The starting design was a nanobody (VHH) set against a GCN5 family N-acetyltransferase from Fusobacteriaceae.

Target sequence: MKIRQIEAGDAEKFLRMLKKLDSETEFMMYEPGERRTTLEEQREIIERVQKNGDPVFLVENEEEIVGFLGGRRGTFNRVKHTVYIAMGIVEGYRGQGIGRKLMEQLDRWNVENDISRSELTVMCHNERAVSLYEGMGYQIEGRRKKSLLVDGRFVDEYYMGKTY

Starting nanobody: QVQLQESGGGLVQAGGSLKLSCTASGLNDDINAMGWFRQIARKKREFVASILLSSSSTNYLDSVKGRFIISRDDAKNTLYLQMNSLKPEDTAVYYCAAIELLLPPPPSEPNKYWGQGTQVTVSS

In silico complex, binder last:
């Protein structure tokens, strides 16, 4: 099992993993089947990541992608010290310290790239993810009430941030 | 500032054809695709077709594949949707969109820009 940066050649495996996550958990933004991204569109997304130098790390096991952490750096001068992140790990691989290793990789990247603030949103009832982020030094900075509609009910999110 | 203006909608009989146009200005470097969406009354806006700006690779809603053709004229900054074999179920307001195909964006940033829409009505 290894962690590495995404490359354009990963498009098919990455898209397959994203669709699997969509079907496994309510914590992804897309409902099952809602993601209509084609292989060529996924390649375009990855090429944009590479062009912009954004931090996108994959977890690979036996030639399958089983998790990721993606970041998007702020683009304006007032926010280019920031990165917004999202993370997902396929069901059979949760609880094995993979999330922590991804977050450690991000921390190294952030320091090397002059990031002073890393931020995310997470559903408040996703207790495992909240605990991971707190353990990595993220703090809850606010509660985004009714920010999502999931299975017919409104869900709150935490806005969490870490400064360096 | 991104500005999109649709035209070409109208009334057509089932089995007929229409061609929609969308003129675009102010596209920023983050926009890497354009597309068409439609809204049938009392329903959410649904994806119809898109085209990558870099490669012209296309994507279609399954129910329109083989009937609708998306295309682009770079010189005119114009997006087209050729709609053939129209069915009453295709009746909707059609929206042009400029699209940022990205990993999930920050909550405060948009990833699509919309035109005002053009009505397509297909009579039986």
């Amino acid at each position: 099992m290894k962690i590495r940066q995404i490359e354009a050649g990963d498009a098919e495996k990455f898209l397959r993993m994203l669709k699997k996550l969509d079907s496994e958990t309510e914590f992804m933004m897309y409902e099952p089947g809602e993601r209509r991204t084609t292989l060529e569109e996924q390649r375009e997304i990855i090429e944009r990541v590479q062009k912009n130098g954004d931090p996108v790390f994959l977890v690979e096991n036996e030639e399958e992608i089983v998790g990721f952490l993606g970041g998007r750096r702020g683009t304006f001068n007032r926010v280019k010290h920031t990165v917004y992140i999202a993370m997902g790990i396929v069901e059979g691989y949760r609880g094995q310290g993979i999330g922590r290793k991804l977050m450690e990789q991000l921390d190294r990247w952030n320091v090397e790239n002059d990031i002073s603030r890393s931020e995310l949103t997470v559903m408040c009832h996703n207790e495992r993810a909240v605990s991971l982020y707190e353990g990595m030094g993220y703090q809850i900075e606010g509660r985004r009430k009714k920010s999502l509609l999931v299975d017919g009910r409104f869900v709150d999110e935490y806005y969490m941030g870490k400064t360096y | 500032q991104v500005q999109l203006q649709e035209s070409g909608g109208g009334l057509v009989q089932a089995g007929g054809s229409l061609k929609l146009s969308c003129t675009a200005s102010g596209l920023n470097d983050d926009i890497n695709a354009m597309g068409w969406f439609r809204q049938i009354a009392r329903k959410k806006r649904e994806f119809v077709a898109s085209i990558l700006l870099s490669s012209s690779s296309t994507n279609y809603l399954d129910s329109v594949k083989g009937r609708f053709i998306i295309s682009r004229d770079d010189a005119k900054n114009t997006l087209y949707l050729q709609m053939n074999s129209l069915k009453p179920e295709d009746t909707a307001v059609y929206y042009c969109a400029a699209i940022e195909l990205l990993l999930p964006p920050p909550p405060s940033e948009p990833n699509k820009y919309w035109g005002q829409g053009t009505q397509v009505t297909v009579s039986s």

Residues are numbered sequentially along each chain, not by an antibody scheme. All structures and effects on binding were computed, not measured.

The nanobody's CDR2 lay against a target helix bearing Glu40, Glu41 and Glu44, and against the preceding loop at Arg36 and Thr38. CDR1 met target Arg48, farther along that helix. CDR3 placed its Leu103 among the target's Phe14, Ile45, Val49 and Val56, and extended over strands carrying Arg72, Tyr84 and Arg144.

## Design 1: Ser54 and Leu101

Editing Ser54 to Ile in CDR2 and Leu101 to Arg in CDR3 gave a much poorer predicted binder, with no reliable placement on the target. Ser54 had hydrogen-bonded to target Glu44, which an isoleucine side chain cannot do. Leu101 had rested against target Glu41 and Ile45, where a charge may suit the nonpolar isoleucine badly. Either edit could have been responsible.

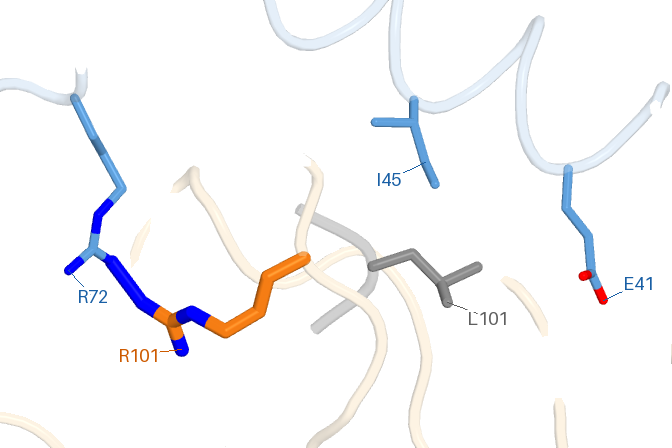
Leu101 to Arg, with the old side chain gray, the new one orange, and target Glu41, Ile45 and Arg72 blue. Here and below, any dashes link polar atoms that lie close in one sampled model; only those that persist from model to model count as bonds in the text.

## Design 2: Asp29 and Asp30

Asp29 to Asn and Asp30 to Glu, both in CDR1, were expected to reduce affinity. Each aspartate had formed a backbone hydrogen bond with target Arg48, which the replacements only grazed. Binder Asn32 also left target Glu44, and binder Leu103 left Val49, suggesting a small shift in seating. The starting design remained the running best.

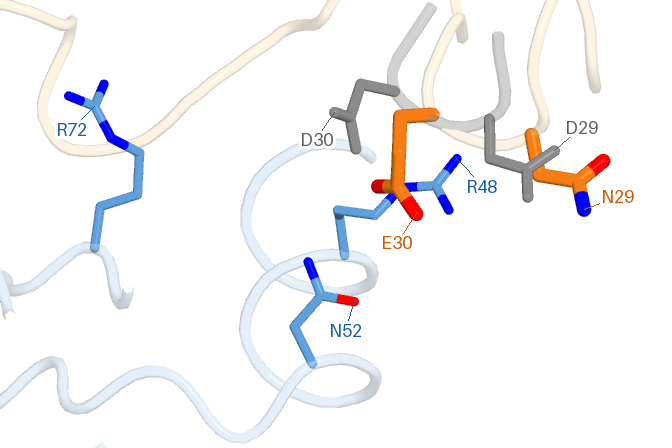
Asp29 to Asn and Asp30 to Glu, with target Arg48, Asn52 and Arg72.

## Design 3: Ser54 and Asn59

With Ser54 to Gln and Asn59 to Glu in CDR2, predicted binding was far poorer, and the complex was uncertain. Asn59 had hydrogen-bonded to target Glu41 and the backbone of Arg36. Glutamate there would probably repel Glu41, while glutamine may be too long to reproduce the Ser54 bond to target Glu44.

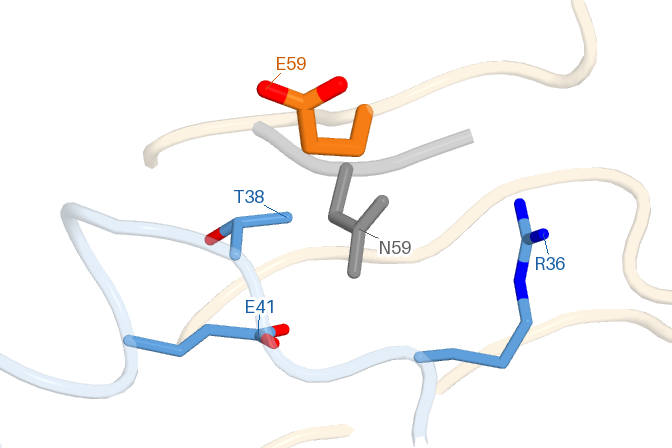
Asn59 to Glu, with target Arg36, Thr38 and Glu41.

## Design 4: Asp30 and Met34

The CDR1 edits Asp30 to Glu and Met34 to Leu were expected to reduce affinity sharply. No dependable binding position emerged. Asp30 had held a backbone hydrogen bond with target Arg48, and Met34 had no consistent target contact. The contacts did not explain so large a loss from such conservative edits.

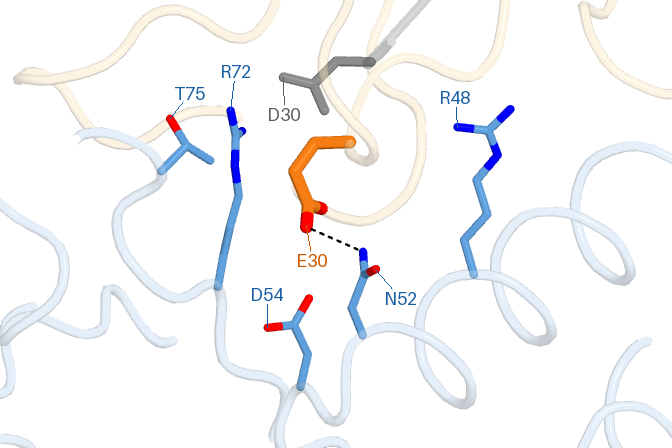
Asp30 to Glu, with target Arg48, Asn52, Asp54, Arg72 and Thr75.

## Design 5: Ser50 and Leu101

Ser50 to Val in CDR2, with Leu101 to Asn in CDR3, made a far poorer predicted binder whose placement was unresolved. Valine lacks the hydroxyl that had bonded to target Glu41, and asparagine offers less nonpolar surface to target Ile45 than leucine did. Both were plausible costs, but they could not be separated.

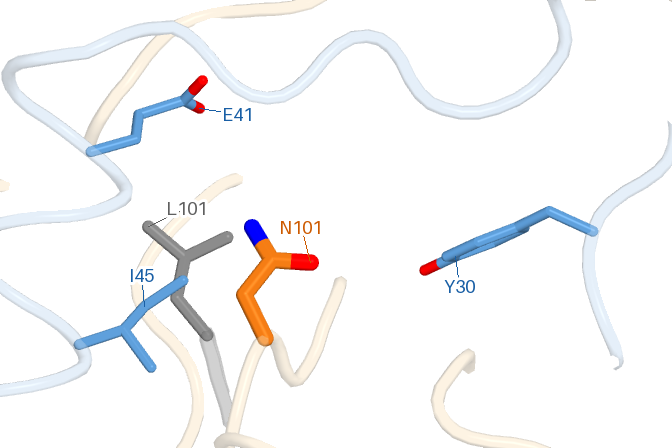
Leu101 to Asn, with target Tyr30, Glu41 and Ile45.

## Design 6: Ser57 and Pro106

Expected affinity fell steeply with Ser57 to Tyr in CDR2 and Pro106 to Leu in CDR3, and the docking became unreliable. Ser57 had sat against target Glu40, perhaps with no room for a ring. Pro106 had lain against target Tyr84, and replacing it may also have loosened the loop.

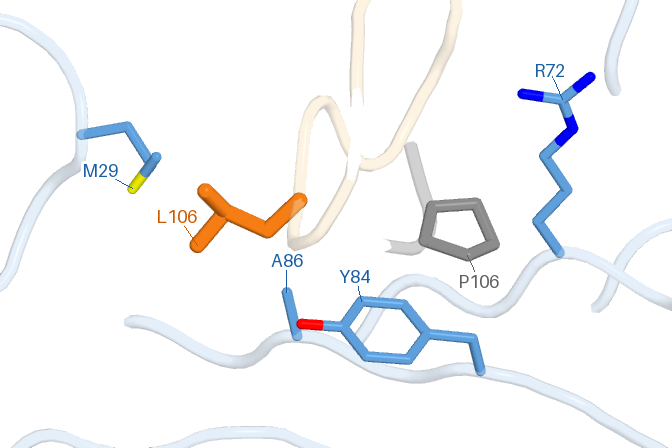
Pro106 to Leu, laid onto the earlier design's pose, with target Met29, Arg72, Tyr84 and Ala86.

## Design 7: Asp29 and Leu102

Asp29 to Glu in CDR1 and Leu102 to Val in CDR3 left expected affinity about the same. Valine kept leucine's contact with target Arg72, so a smaller aliphatic group seemed sufficient. Glu29 lost the backbone bond to target Arg48 and only brushed Lys51, while binder Asp30 settled against Arg48. Neither edit was kept.

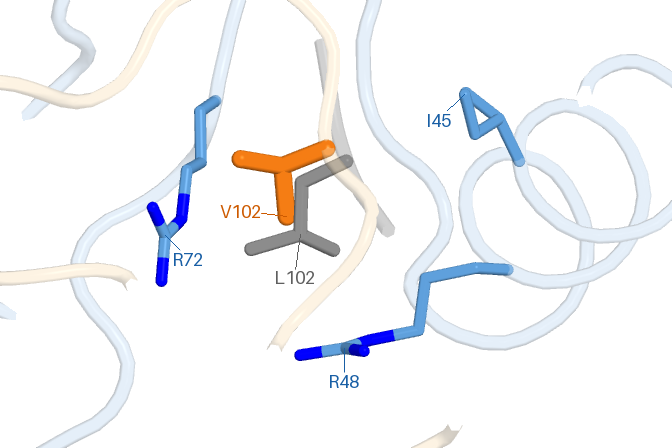
Leu102 to Val, with target Ile45, Arg48 and Arg72.

## Design 8: Leu52 and Ser55

The design carrying Leu52 to Phe and Ser55 to Asp in CDR2 was a much poorer predicted binder, without a trustworthy pose. Leu52 had nestled among target Glu40, Glu41 and Glu44, where a ring may not fit. Ser55 had made no lasting contact, but aspartate added negative charge to a loop facing an acidic helix.

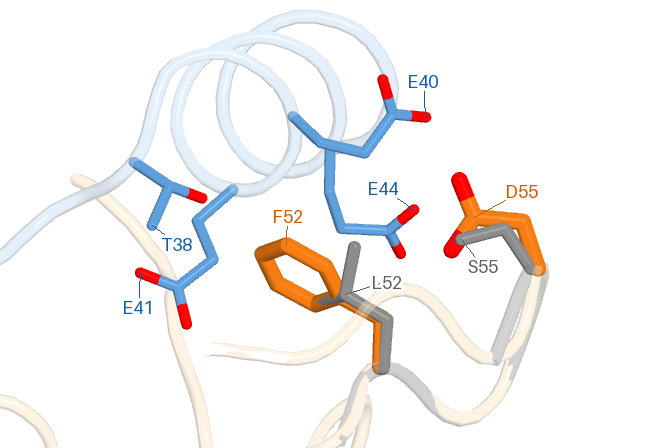
Leu52 to Phe and Ser55 to Asp, laid onto the earlier design's pose, with target Thr38, Glu40, Glu41 and Glu44.

## Design 9: Ser57

On its own, Ser57 to Met in CDR2 was expected to reduce affinity greatly. The serine had touched target Glu40, and with methionine the nanobody could not be placed with confidence. Together with the earlier tyrosine, this suggested that the position needed a small side chain.

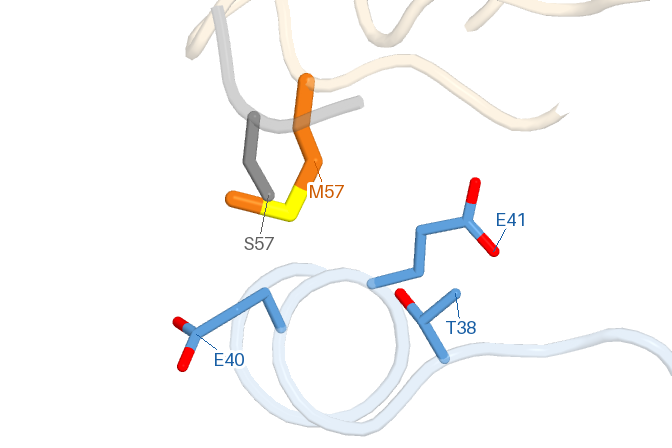
Ser57 to Met, with target Thr38, Glu40 and Glu41.

## Design 10: Asn59

Asn59 to Tyr in CDR2 produced a far poorer predicted binder, with no credible complex. The compact amide had fitted against target Thr38 while bonding to Glu41 and the Arg36 backbone. Tyrosine, like glutamate before it, probably could not bridge those partners. The running best was still the starting design.

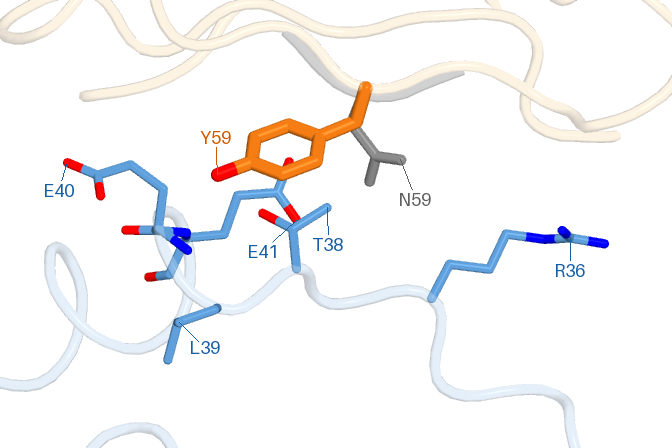
Asn59 to Tyr, laid onto the earlier design's pose, with target Arg36, Thr38, Leu39, Glu40 and Glu41.

## Design 11: Asp30 and Pro104

Asp30 to Glu in CDR1 and Pro104 to Val in CDR3 were expected to enhance affinity, and this design became the running best. Glu30 kept the backbone bond to target Arg48 and added a salt bridge with it. Proline had only skimmed target Tyr84, whereas valine lay against Gly70, Gly71, Tyr84 and Ile85. Glycines leave a strand's surface open, which may have suited the branched side chain. Glu30 had also appeared in poorer designs, which hinted at valine's importance without isolating it.

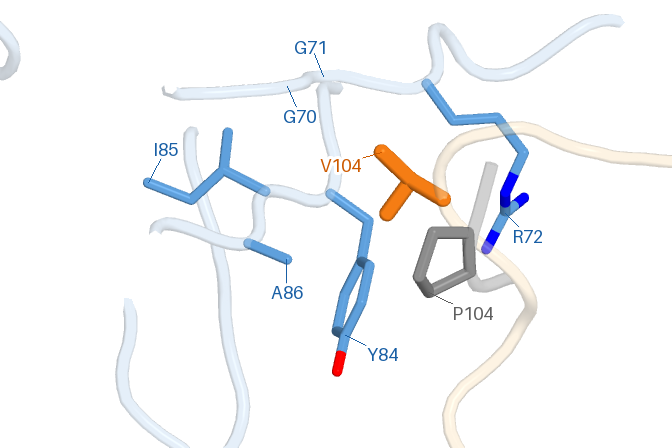
Pro104 to Val, with target Gly70, Gly71, Arg72, Tyr84, Ile85 and Ala86.

## Design 12: Glu100 and Leu101

Predicted binding was essentially unchanged by Glu100 to Trp and Leu101 to Met in CDR3, and neither was kept. Glu100, originally salt-bridged to target Arg72, had no steady contact in the running best, and tryptophan merely grazed Arg72. Methionine preserved leucine's contacts with target Glu41 and Ile45, consistent with a need for nonpolar bulk there.

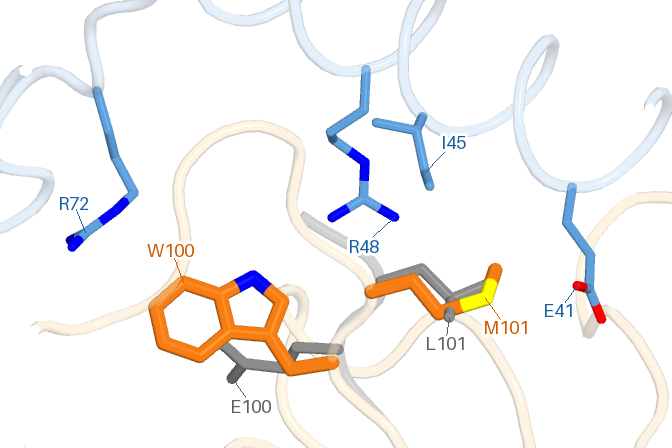
Glu100 to Trp and Leu101 to Met, with target Glu41, Ile45, Arg48 and Arg72.

## Design 13: Glu100

Glu100 to Ser in CDR3 gave a comparable predicted binder, so the running best stood. Serine replaced a disengaged side chain and came only lightly against target Arg48. With both large and small residues tolerated, this position seemed to contribute little directly.

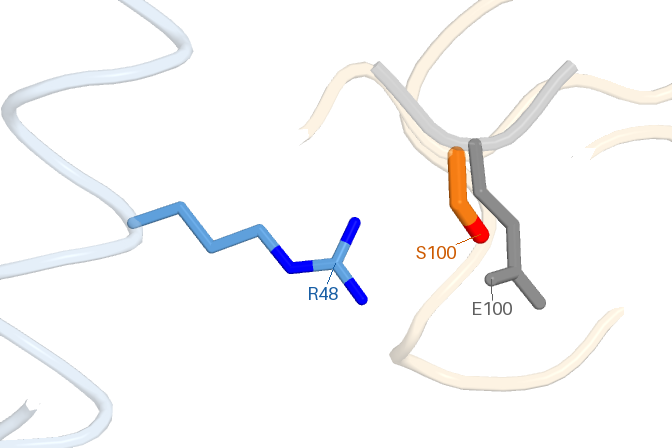
Glu100 to Ser, with target Arg48.

## Design 14: Met34 and Glu100

Combining Met34 to Leu in CDR1 with Glu100 to Ser in CDR3 yielded a better predicted binder, the new running best. Leu34, like methionine, made no steady target contact, and Ser100 again brushed target Arg48, but binder Glu30 gained a salt bridge with target Arg72. Since serine alone had been neutral, leucine or the pairing probably helped indirectly. Leu34 with Glu30 had fared badly in Design 4, so the effect apparently depended on context.

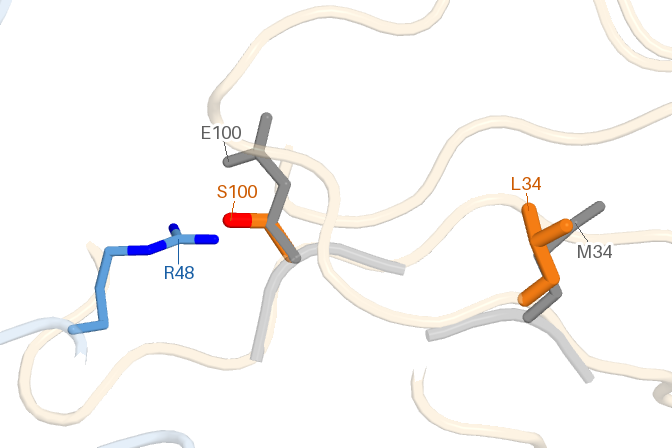
Met34 to Leu and Glu100 to Ser, with target Arg48.

## Design 15: Pro105

Pro105 to Leu in CDR3 was expected to enhance affinity, and it joined the running best. Both residues made only glancing contact with target Tyr84, so local contacts did not explain the gain. Binder Asn32 came against target Glu44, perhaps because removing a proline let the loops settle differently.

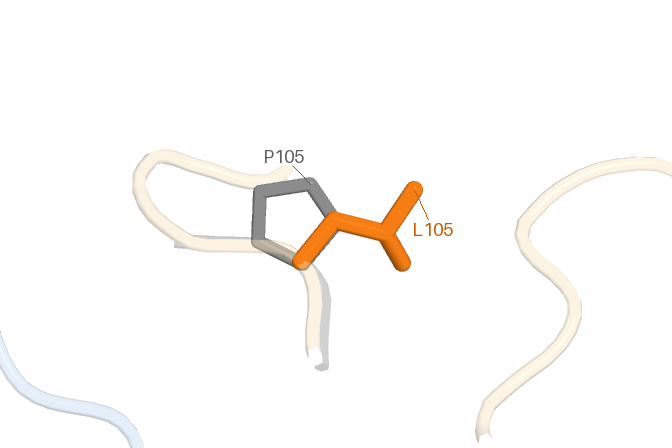
Pro105 to Leu, with no target residue close enough to be drawn.

## Design 16: Pro107

Pro107 to Asn in CDR3 made a poorer predicted binder and was dropped. The proline ring had rested against target Tyr84, Thr121 and Arg144, but asparagine retained only Tyr84. Although neighboring residues found new contacts, binder Leu101 left target Ile45 and Glu30 lost its bridge to target Arg72. The ring probably supplied both packing and loop shape.

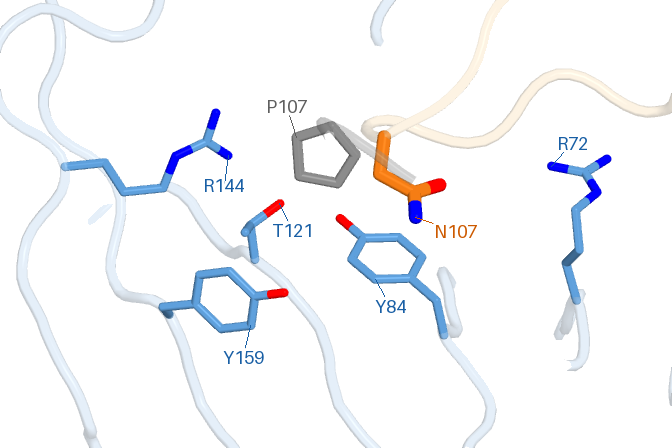
Pro107 to Asn, with target Arg72, Tyr84, Thr121, Arg144 and Tyr159.

## Design 17: Glu30

Little change in expected affinity followed Glu30 to Ser in CDR1, and the running best kept glutamate. Serine gave up the salt bridges to target Arg48 and Arg72, along with the backbone bond to Arg48. Those interactions apparently added little, as is common for exposed charge pairs that compete with water.

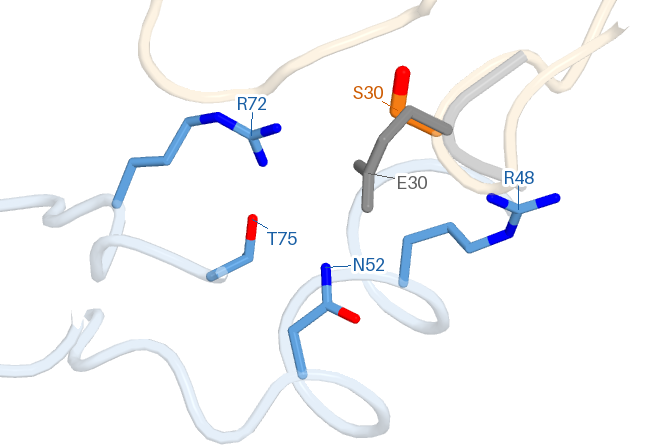
Glu30 to Ser, with target Arg48, Asn52, Arg72 and Thr75.

## Design 18: Leu102 and Leu103

Leu102 to Tyr and Leu103 to Phe in CDR3 were expected to reduce affinity greatly and were not kept. Tyr102 retained target Arg72, reached Arg48 and Val49, and hydrogen-bonded to target Asn52 and Asp54. Phe103 kept target Phe14 and Phe68 and reached Gly70, but lost Ile45, Val49 and Val56. The added contacts may not have compensated for a poorer fit in the hydrophobic pocket, though neither edit was tested alone.

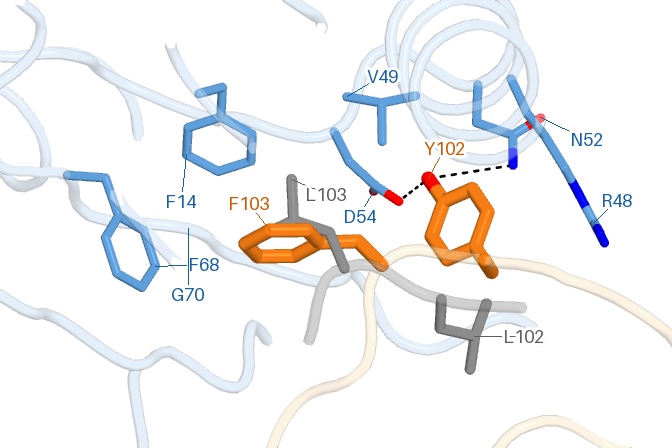
Leu102 to Tyr and Leu103 to Phe, with target Phe14, Arg48, Val49, Asn52, Asp54, Phe68 and Gly70.

## The overall best and what the target wants

Design 15 was the overall best, a far better predicted binder than the start, with a confidently modelled interface. It carried Asp30 to Glu, Met34 to Leu, Glu100 to Ser, Pro104 to Val and Pro105 to Leu.

Final nanobody: QVQLQESGGGLVQAGGSLKLSCTASGLNDEINALGWFRQIARKKREFVASILLSSSSTNYLDSVKGRFIISRDDAKNTLYLQMNSLKPEDTAVYYCAAISLLLVLPPSEPNKYWGQGTQVTVSS

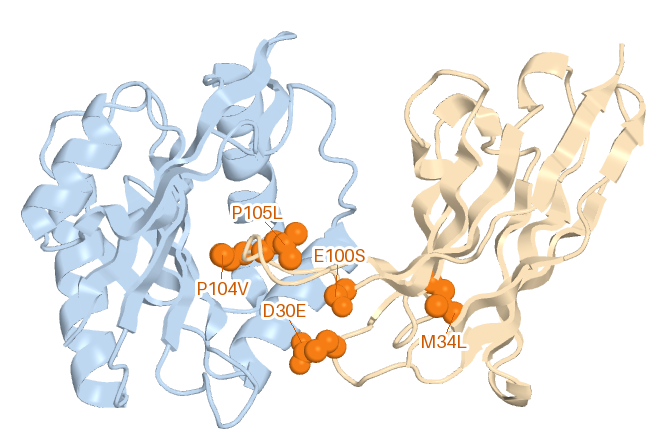
The final complex, with the target pale blue, the binder pale orange, and side chains differing from the start as orange spheres.

Against the target's acidic helix, the predictions favored the original CDR2: compact hydrogen-bond donors at binder Ser50, Ser54 and Asn59, a small Ser57, and Leu52 among the glutamates. Every design that added bulk or negative charge there, or removed a donor, was a much poorer predicted binder, although only positions 57 and 59 were tested singly.

In CDR3, the predictions favored aliphatic side chains: leucine or methionine at 101 against target Ile45, leucine or valine at 102 against Arg72, Leu103 in the pocket around Phe14, and Val104 over Gly70 and Tyr84. Prolines at binder 106 and 107 suited target Tyr84, while leucine was preferred at 105. Binder positions 30 and 100 were tolerant in the later designs, and salt bridges there seemed dispensable. The predictions argued against polar residues at 101 or 107 and against aromatic rings at 102 and 103 together.